The target is a YCII-related domain-containing protein from Pseudomonadota.

Target sequence: MFVVLLTYTKPMDAVEAVRGIHREFLDRLYQQDILLASGPQIPKTGGVLIARGGRSKDELMDILREDPFYIQDMATYNIIEFDPVKHHAAIKDLL

Starting nanobody binder, numbered sequentially: EVQLVESGGGLVQAGGSLRLSCVASGIKVEKHLLAWYRQPPGNERDWVATIYRRSEHYADSVKGRFTVSRDNAKNTLYLQMNSLEPEDTATYYCWDIEHDIWGQGTLVTVSS

Modelled complex:
Amino acid sequence: MFVVLLTYTKPMDAVEAVRGIHREFLDRLYQQDILLASGPQIPKTGGVLIARGGRSKDELMDILREDPFYIQDMATYNIIEFDPVKHHAAIKDLL
Amino acid sequence: EVQLVESGGGLVQAGGSLRLSCVASGIKVEKHLLAWYRQPPGNERDWVATIYRRSEHYADSVKGRFTVSRDNAKNTLYLQMNSLEPEDTATYYCWDIEHDIWGQGTLVTVSS
């Protein structure tokens, strides 16, 4: 599984202009069964994506390079891969 | 060199309509993420609308009243503003986010 940490590198007024198109991109990843959850950090210094396993970190980064936030240099991406050795039974088939 | 030139602002009564234009050079409007912003008198700039490829997004305050579009042959971005309210009074700017280039702005004044 992956945790993707986005950190904004532009002011919020610039991020706001791209946010709708970024969310359209995320919708496509949900439709492809790549993402499990996503949302803004609290406080809103960036975002978090939770992605399914089954891809390498490099394959996931290649997908994320299509994100309008990446293309427009709105955020940096830190991809953390982990082995979910413990997990809630409800998500066992989503890992 | 990227340049953006806004036009079409003016004085209009509440409930009226205006169409703003932003003529671009040095970029292709069909290939770049472009946005409309506005700056009300004495306030900060607010995002209004964004267009990229086939996607359009709007601030909640203008949804259903404003429409962003482009004419690729004329390399021009448009903002159609309908049902104008006094709160829409502002200088309107187009912005090329990639190059961080702003136009000079066009003033819209909505009288009650």
């Amino acid at each position: 599984m992956f945790v993707v940490l986005l950190t904004y590198t532009k002011p919020m007024d610039a991020v706001e202009a791209v946010r709708g198109i970024h969310r359209e991109f995320l919708d496509r990843l949900y439709q492809q069964d790549i993402l499990l959850a996503s949302g803004p950090q609290i406080p809103k210094t960036g975002g978090v994506l939770i992605a399914r396993g089954g891809r390498s970190k490099d394959e996931l980064m290649d997908i994320l390079r299509e994100d309008p936030f990446y293309i427009q240099d709105m955020a940096t991406y830190n991809i953390i891969e982990f082995d979910p050795v413990k997990h809630h039974a409800a998500i066992k088939d989503l890992l | 060199e990227v340049q953006l030139v806004e036009s079409g602002g003016g004085l209009v009564q509440a409930g009226g309509s205006l169409r703003l234009s932003c003529v671009a050079s040095g970029i292709k409007v069909e290939k770049h993420l472009l946005a409309w912003y506005r700056q009300p008198p004495g306030n900060e700039r607010d995002w209004v609308a964004t267009i990229y490829r086939r996607s359009e997004h709007y601030a909640d305050s203008v949804k259903g009243r404003f429409t962003v579009s482009r004419d690729n042959a004329k390399n021009t971005l448009y903002l159609q503003m309908n049902s104008l309210e006094p709160e829409d009074t502002a200088t309107y700017y187009c912005w090329d986010i990639e190059h961080d280039i702003w136009g000079q702005g066009t003033l819209v004044t909505v009288s009650s």

All structures and outcomes here are computed predictions, not laboratory measurements.

## Candidate 1

If we make the replacement H57Y in the binder, do we lose predicted affinity?

Result: Yes, it falls. H57 in CDR2 rests against target G20, I21 and E24 and hydrogen-bonds to E24. Tyrosine may be too large here, though the variant cannot be placed reliably. The starting design remains the parent sequence.

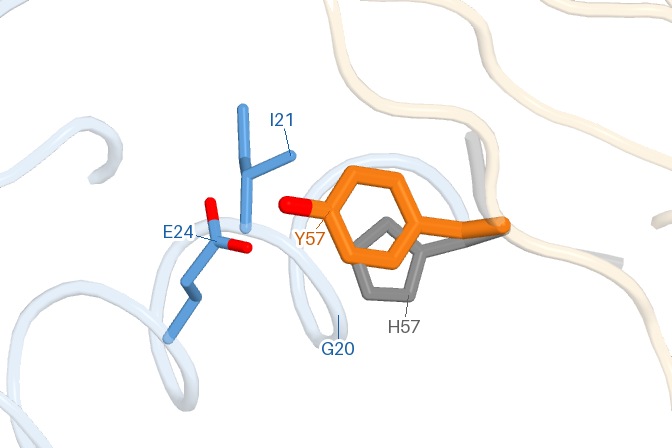
H57Y beside target G20, I21 and E24, with the old side chain gray, the new one orange and the target blue. Only one of the repeated predictions is pictured each time, with dashes for its possible hydrogen bonds; a bond that most other predictions lack is treated as absent in the text.

## Candidate 2

What consequence do Y52K, S55R and I97G have for predicted binding?

Result: It becomes weaker. Binder Y52 and I97 cover target I21 and V18, respectively, while S55 hydrogen-bonds to target E24. The new contacts are uncertain, but lost hydrophobic packing is a plausible cost.

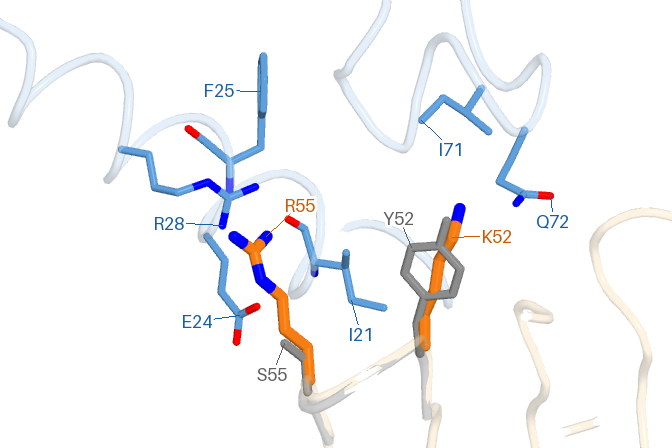
S55R and Y52K overlaid on the parent pose near target I21, E24, R28 and I71.

## Candidate 3

I would appreciate your view: are L33I, H57S and I97R predicted to make the binder stick better?

Result: No, predicted binding worsens. L33 in CDR1 touches target V18, I21 and Q72. No dependable pose emerges, but arginine may bring charge against nonpolar target V18, and serine may fall short of target E24.

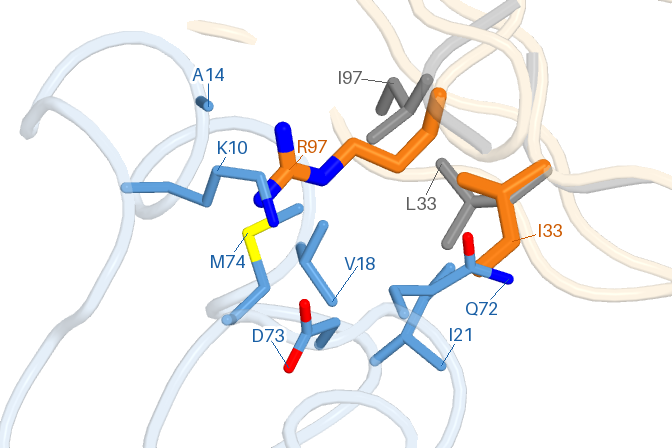
I97R and L33I overlaid on the parent pose near target A14, V18, I21 and Q72.

## Candidate 4

If we make Y52E, S55G and E98D, do we lose predicted affinity?

Result: Yes, it drops. The binder gives up the ring against target I21 and a hydroxyl bonded to target E24, while E98 only grazes target Q72. The new arrangement is unclear, and no single replacement can be blamed.

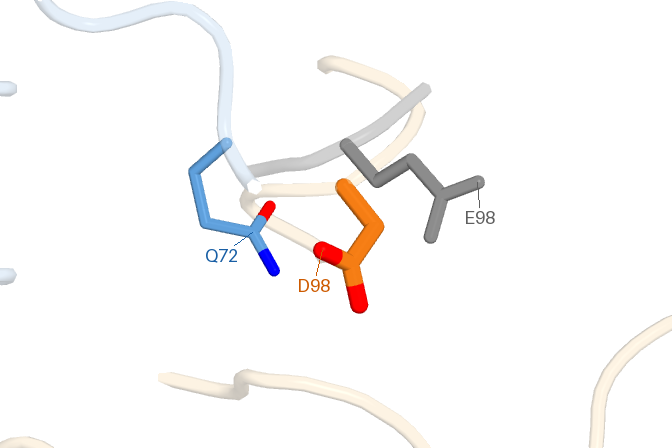
E98D overlaid on the parent pose beside target Q72.

## Candidate 5

What do Y52W and I97V do to predicted binding?

Result: It becomes stronger. In CDR2, W52 keeps tyrosine's contact with target I21 and extends to P68 and I71. In CDR3, position 97 shifts from target V18 to A14. Binder W95 also picks up target D13, while binder H57 loses its hold on E24. The broader ring plausibly buries more nonpolar surface, although neither replacement is tested alone. Both enter the parent sequence.

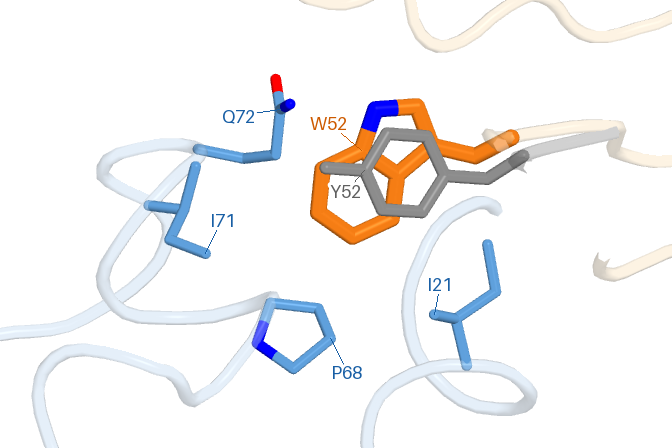
Y52W with target I21, P68, I71 and Q72.

## Candidate 6

Would you expect S55P and E98I to make the binder stick better?

Result: No, predicted binding is far worse, with no trustworthy pose. Proline cannot make serine's hydrogen bond to target E24 and may distort CDR2. Isoleucine would put a nonpolar group near the target's polar Q72.

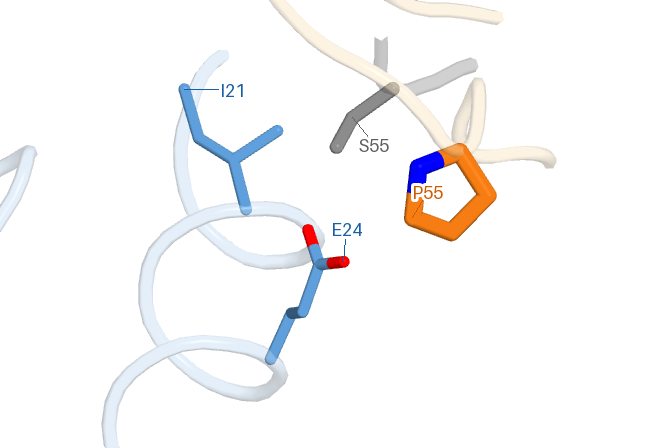
S55P with target I21 and E24.

## Candidate 7

Do T50V and W95F cost predicted affinity?

Result: Yes, it falls. Binder T50 touches target A17 and hydrogen-bonds to its backbone, while binder W95 lies against target D13 and A14. The new contacts are unresolved, but valine lacks the hydroxyl and phenylalanine offers less surface, so either could matter.

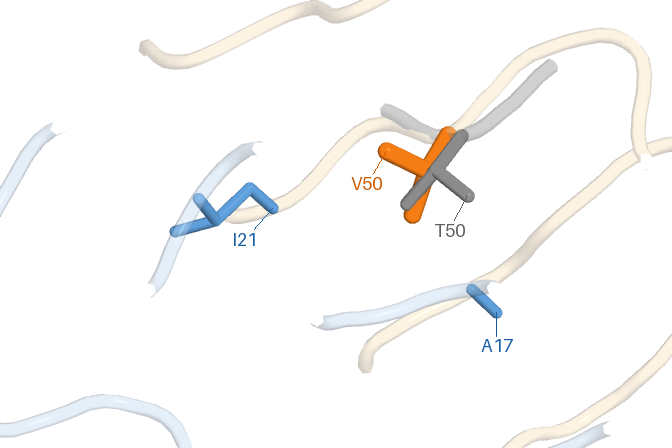
T50V with target A17 and I21.

## Candidate 8

What consequence do T50H and S55G have for modelled binding?

Result: It becomes much weaker. The binder loses the hydroxyls that bond to the target's A17 backbone and E24. Histidine may also crowd the target helix, although the variant's placement is uncertain.

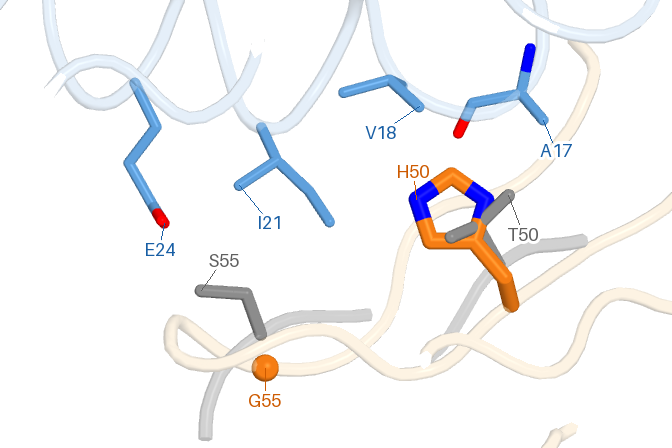
T50H and S55G overlaid on the parent pose near target A17, V18, I21 and E24.

## Candidate 9

In your view, do R53Y and W95D improve predicted binding?

Result: No, they make it far worse, leaving no reliable pose. Binder R53 only brushes target I71, whereas W95 covers target D13 and A14. Aspartate would remove that cover and might repel D13, but its effect is not isolated.

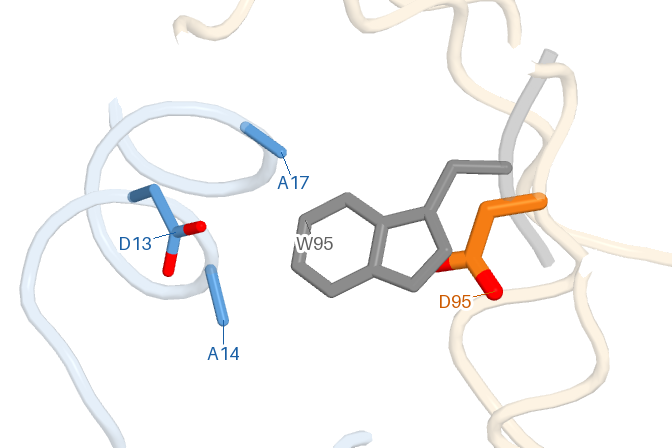
W95D with target D13, A14 and A17.

## Candidate 10

If we make L33I and W52R, do we lose predicted affinity?

Result: Yes, it falls sharply. In the parent sequence, L33 meets target V18 and Q72, and W52 spans target I21, P68 and I71. The new geometry is unclear, but charged arginine probably suits that nonpolar patch poorly, and isoleucine's different branching may contribute.

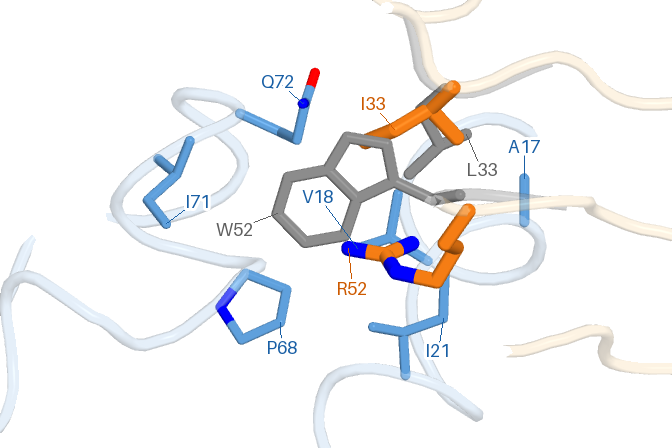
W52R and L33I overlaid on the parent pose near target V18, I21, P68 and I71.

## Candidate 11

How do L33F, T50S and H57N affect predicted binding?

Result: It becomes much weaker, with no settled pose. Phenylalanine may crowd target V18 and Q72. Serine keeps a hydroxyl but offers target A17 less packing, and asparagine removes the ring lying over target G20 and I21.

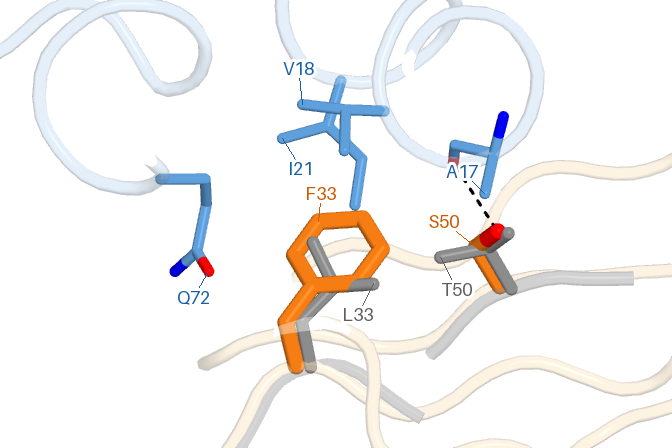
L33F and T50S with target A17, V18, I21 and Q72.

## Candidate 12

Is S55Y expected to make the binder stick better?

Result: No, predicted binding worsens. Tyrosine trades serine's hydrogen bond to target E24 for one to R28 and leans on target I21 and E24. Binder H57 also regains its bond to E24. These contacts do not readily explain the decline.

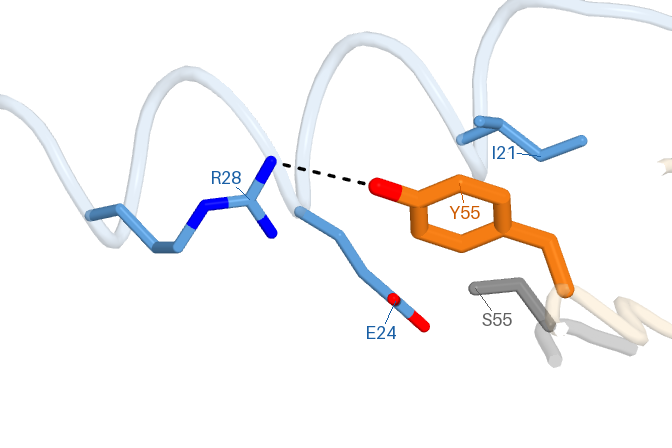
S55Y with target I21, E24 and R28.

## Candidate 13

Do we lose predicted affinity with L33S, W52L and S55V?

Result: Yes, it falls steeply. The variant cannot be placed with confidence, but smaller side chains at binder positions 33 and 52 probably cover less of target V18, I21, P68 and I71. Valine also cannot reproduce serine's bond to target E24.

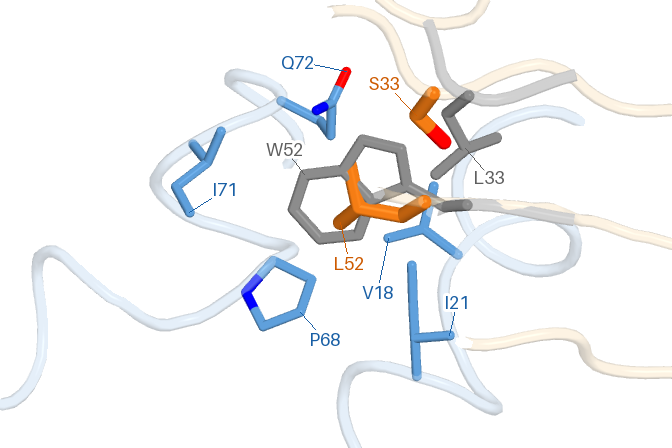
W52L and L33S with target V18, I21, P68, I71 and Q72.

## Candidate 14

What consequence does E98K have for predicted binding?

Result: It becomes stronger. E98 in CDR3 hardly reaches target Q72. Lysine packs against it, hydrogen-bonds to the target's I71 backbone and forms a salt bridge with target D73. Binder S55 and V97 also gain contact with target I21 and A17, respectively. Positive charge appears to suit this acidic spot, and K98 joins the parent sequence.

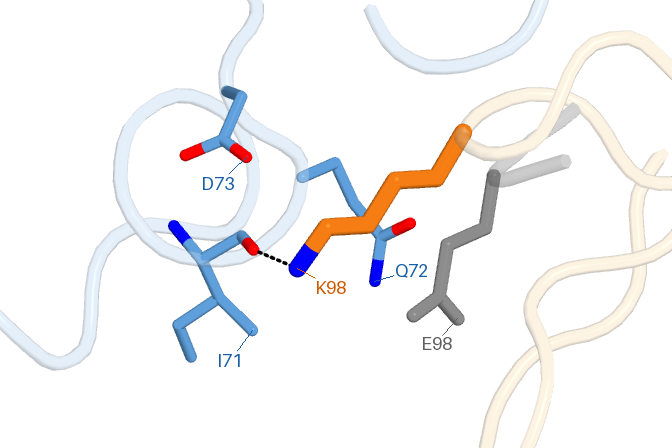
E98K with target I71, Q72 and D73.

## Candidate 15

Would you predict that T50P makes the binder stick better?

Result: No, modelled binding is far worse, and the pose is undetermined. Proline lacks the hydroxyl that bonds to the target's A17 backbone and may disturb the binder strand at the start of CDR2.

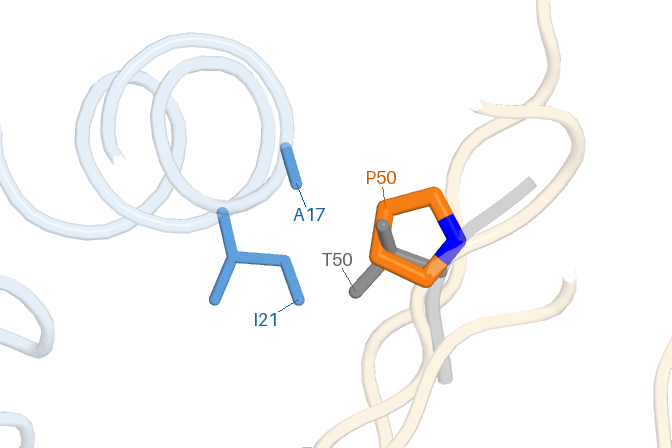
T50P with target A17 and I21.

## Candidate 16

If we make A35V, do we lose predicted affinity?

Result: Yes, it falls. Binder A35 only skims target A17. Valine presses against it, but binder T50 and V97 lose their packing there, and S55 leaves target I21. Binder L33 and T50 gain contact with I21, and R53 forms a salt bridge with target E66. The extra bulk seems to shift the fit unfavorably despite these gains.

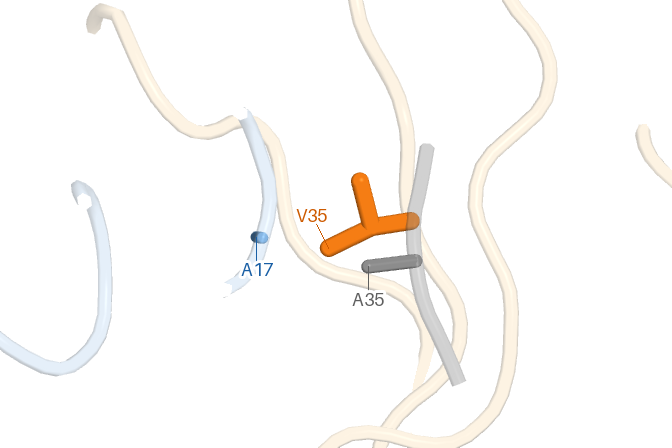
A35V with target A17.

## Candidate 17

What do K28D, H32T and R54E do to predicted binding?

Result: It becomes stronger. These CDR1 and CDR2 positions make no consistent target contact before or after, so contacts do not explain the gain. Altered loop shape or overall charge might contribute. All three enter the parent sequence.

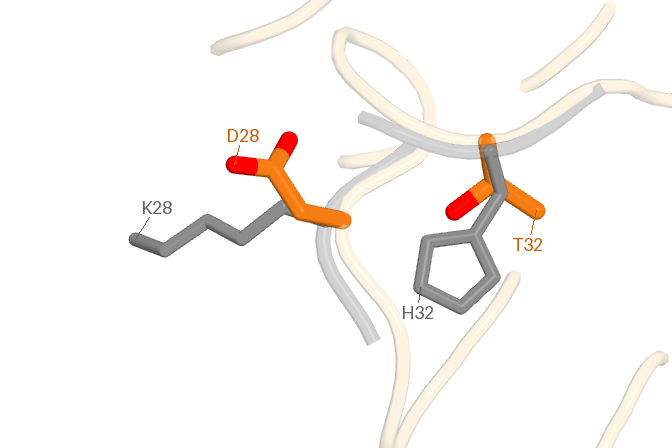
K28D and H32T, with no target residue close enough to draw.

## Candidate 18

In your view, does S55D improve predicted binding?

Result: No, it makes it worse. Serine hydrogen-bonds to target E24, whereas aspartate touches target I21 and sets a negative charge beside E24. Repulsion is a likely cost, and the parent sequence keeps S55.

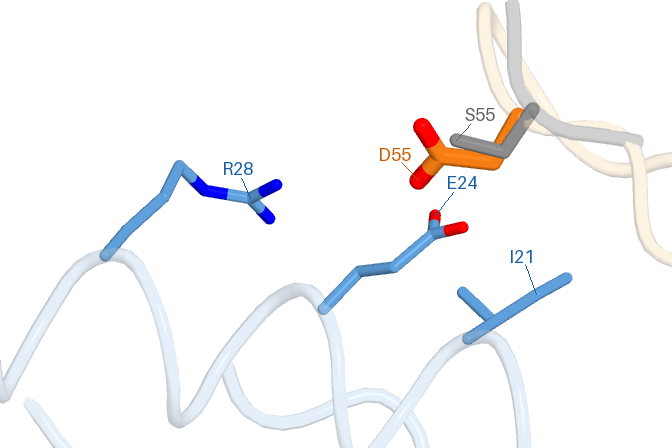
S55D with target I21, E24 and R28.

## What the predictions favor

The best design is candidate 17, carrying K28D, H32T, Y52W, R54E, I97V and E98K. Its predicted binding is far better than the starting design's, with moderate confidence in the interface.

Final sequence: EVQLVESGGGLVQAGGSLRLSCVASGIDVEKTLLAWYRQPPGNERDWVATIWRESEHYADSVKGRFTVSRDNAKNTLYLQMNSLEPEDTATYYCWDVKHDIWGQGTLVTVSS

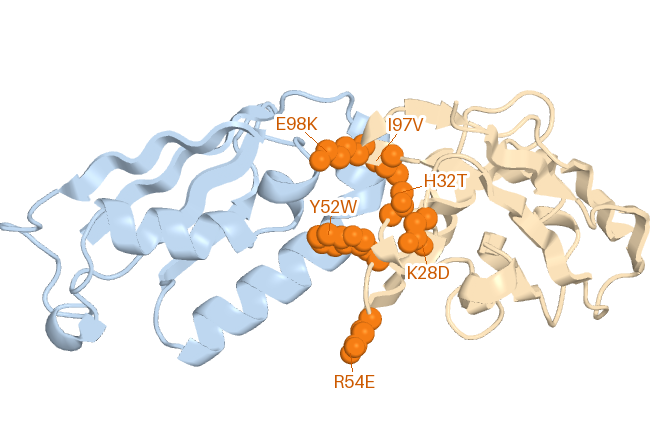
The final complex, with the target pale blue, the binder pale orange and side chains changed from the start as orange spheres.

The predictions favor hydrophobic cover over the target's helices: binder W52 on target I21, P68 and I71, L33 on target V18 and Q72, W95 on target D13 and A14, and V97 on target A14 and A17. These preferences come from combined replacements, so individual contributions remain uncertain. Framework Y37 and W47, never varied, add contacts along target D13, E16 and A17.

Around this core, the favored polar groups are small hydroxyl side chains at binder positions 50 and 55, facing the target's A17 backbone and E24, histidine at 57 beside target G20 and I21, and lysine at 98 opposite target D73. The predictions argue against proline at binder position 50, added bulk at 35, 55 or 57, and negative charge beside target E24. More tentatively, they disfavor smaller or charged side chains in place of binder W52 and W95.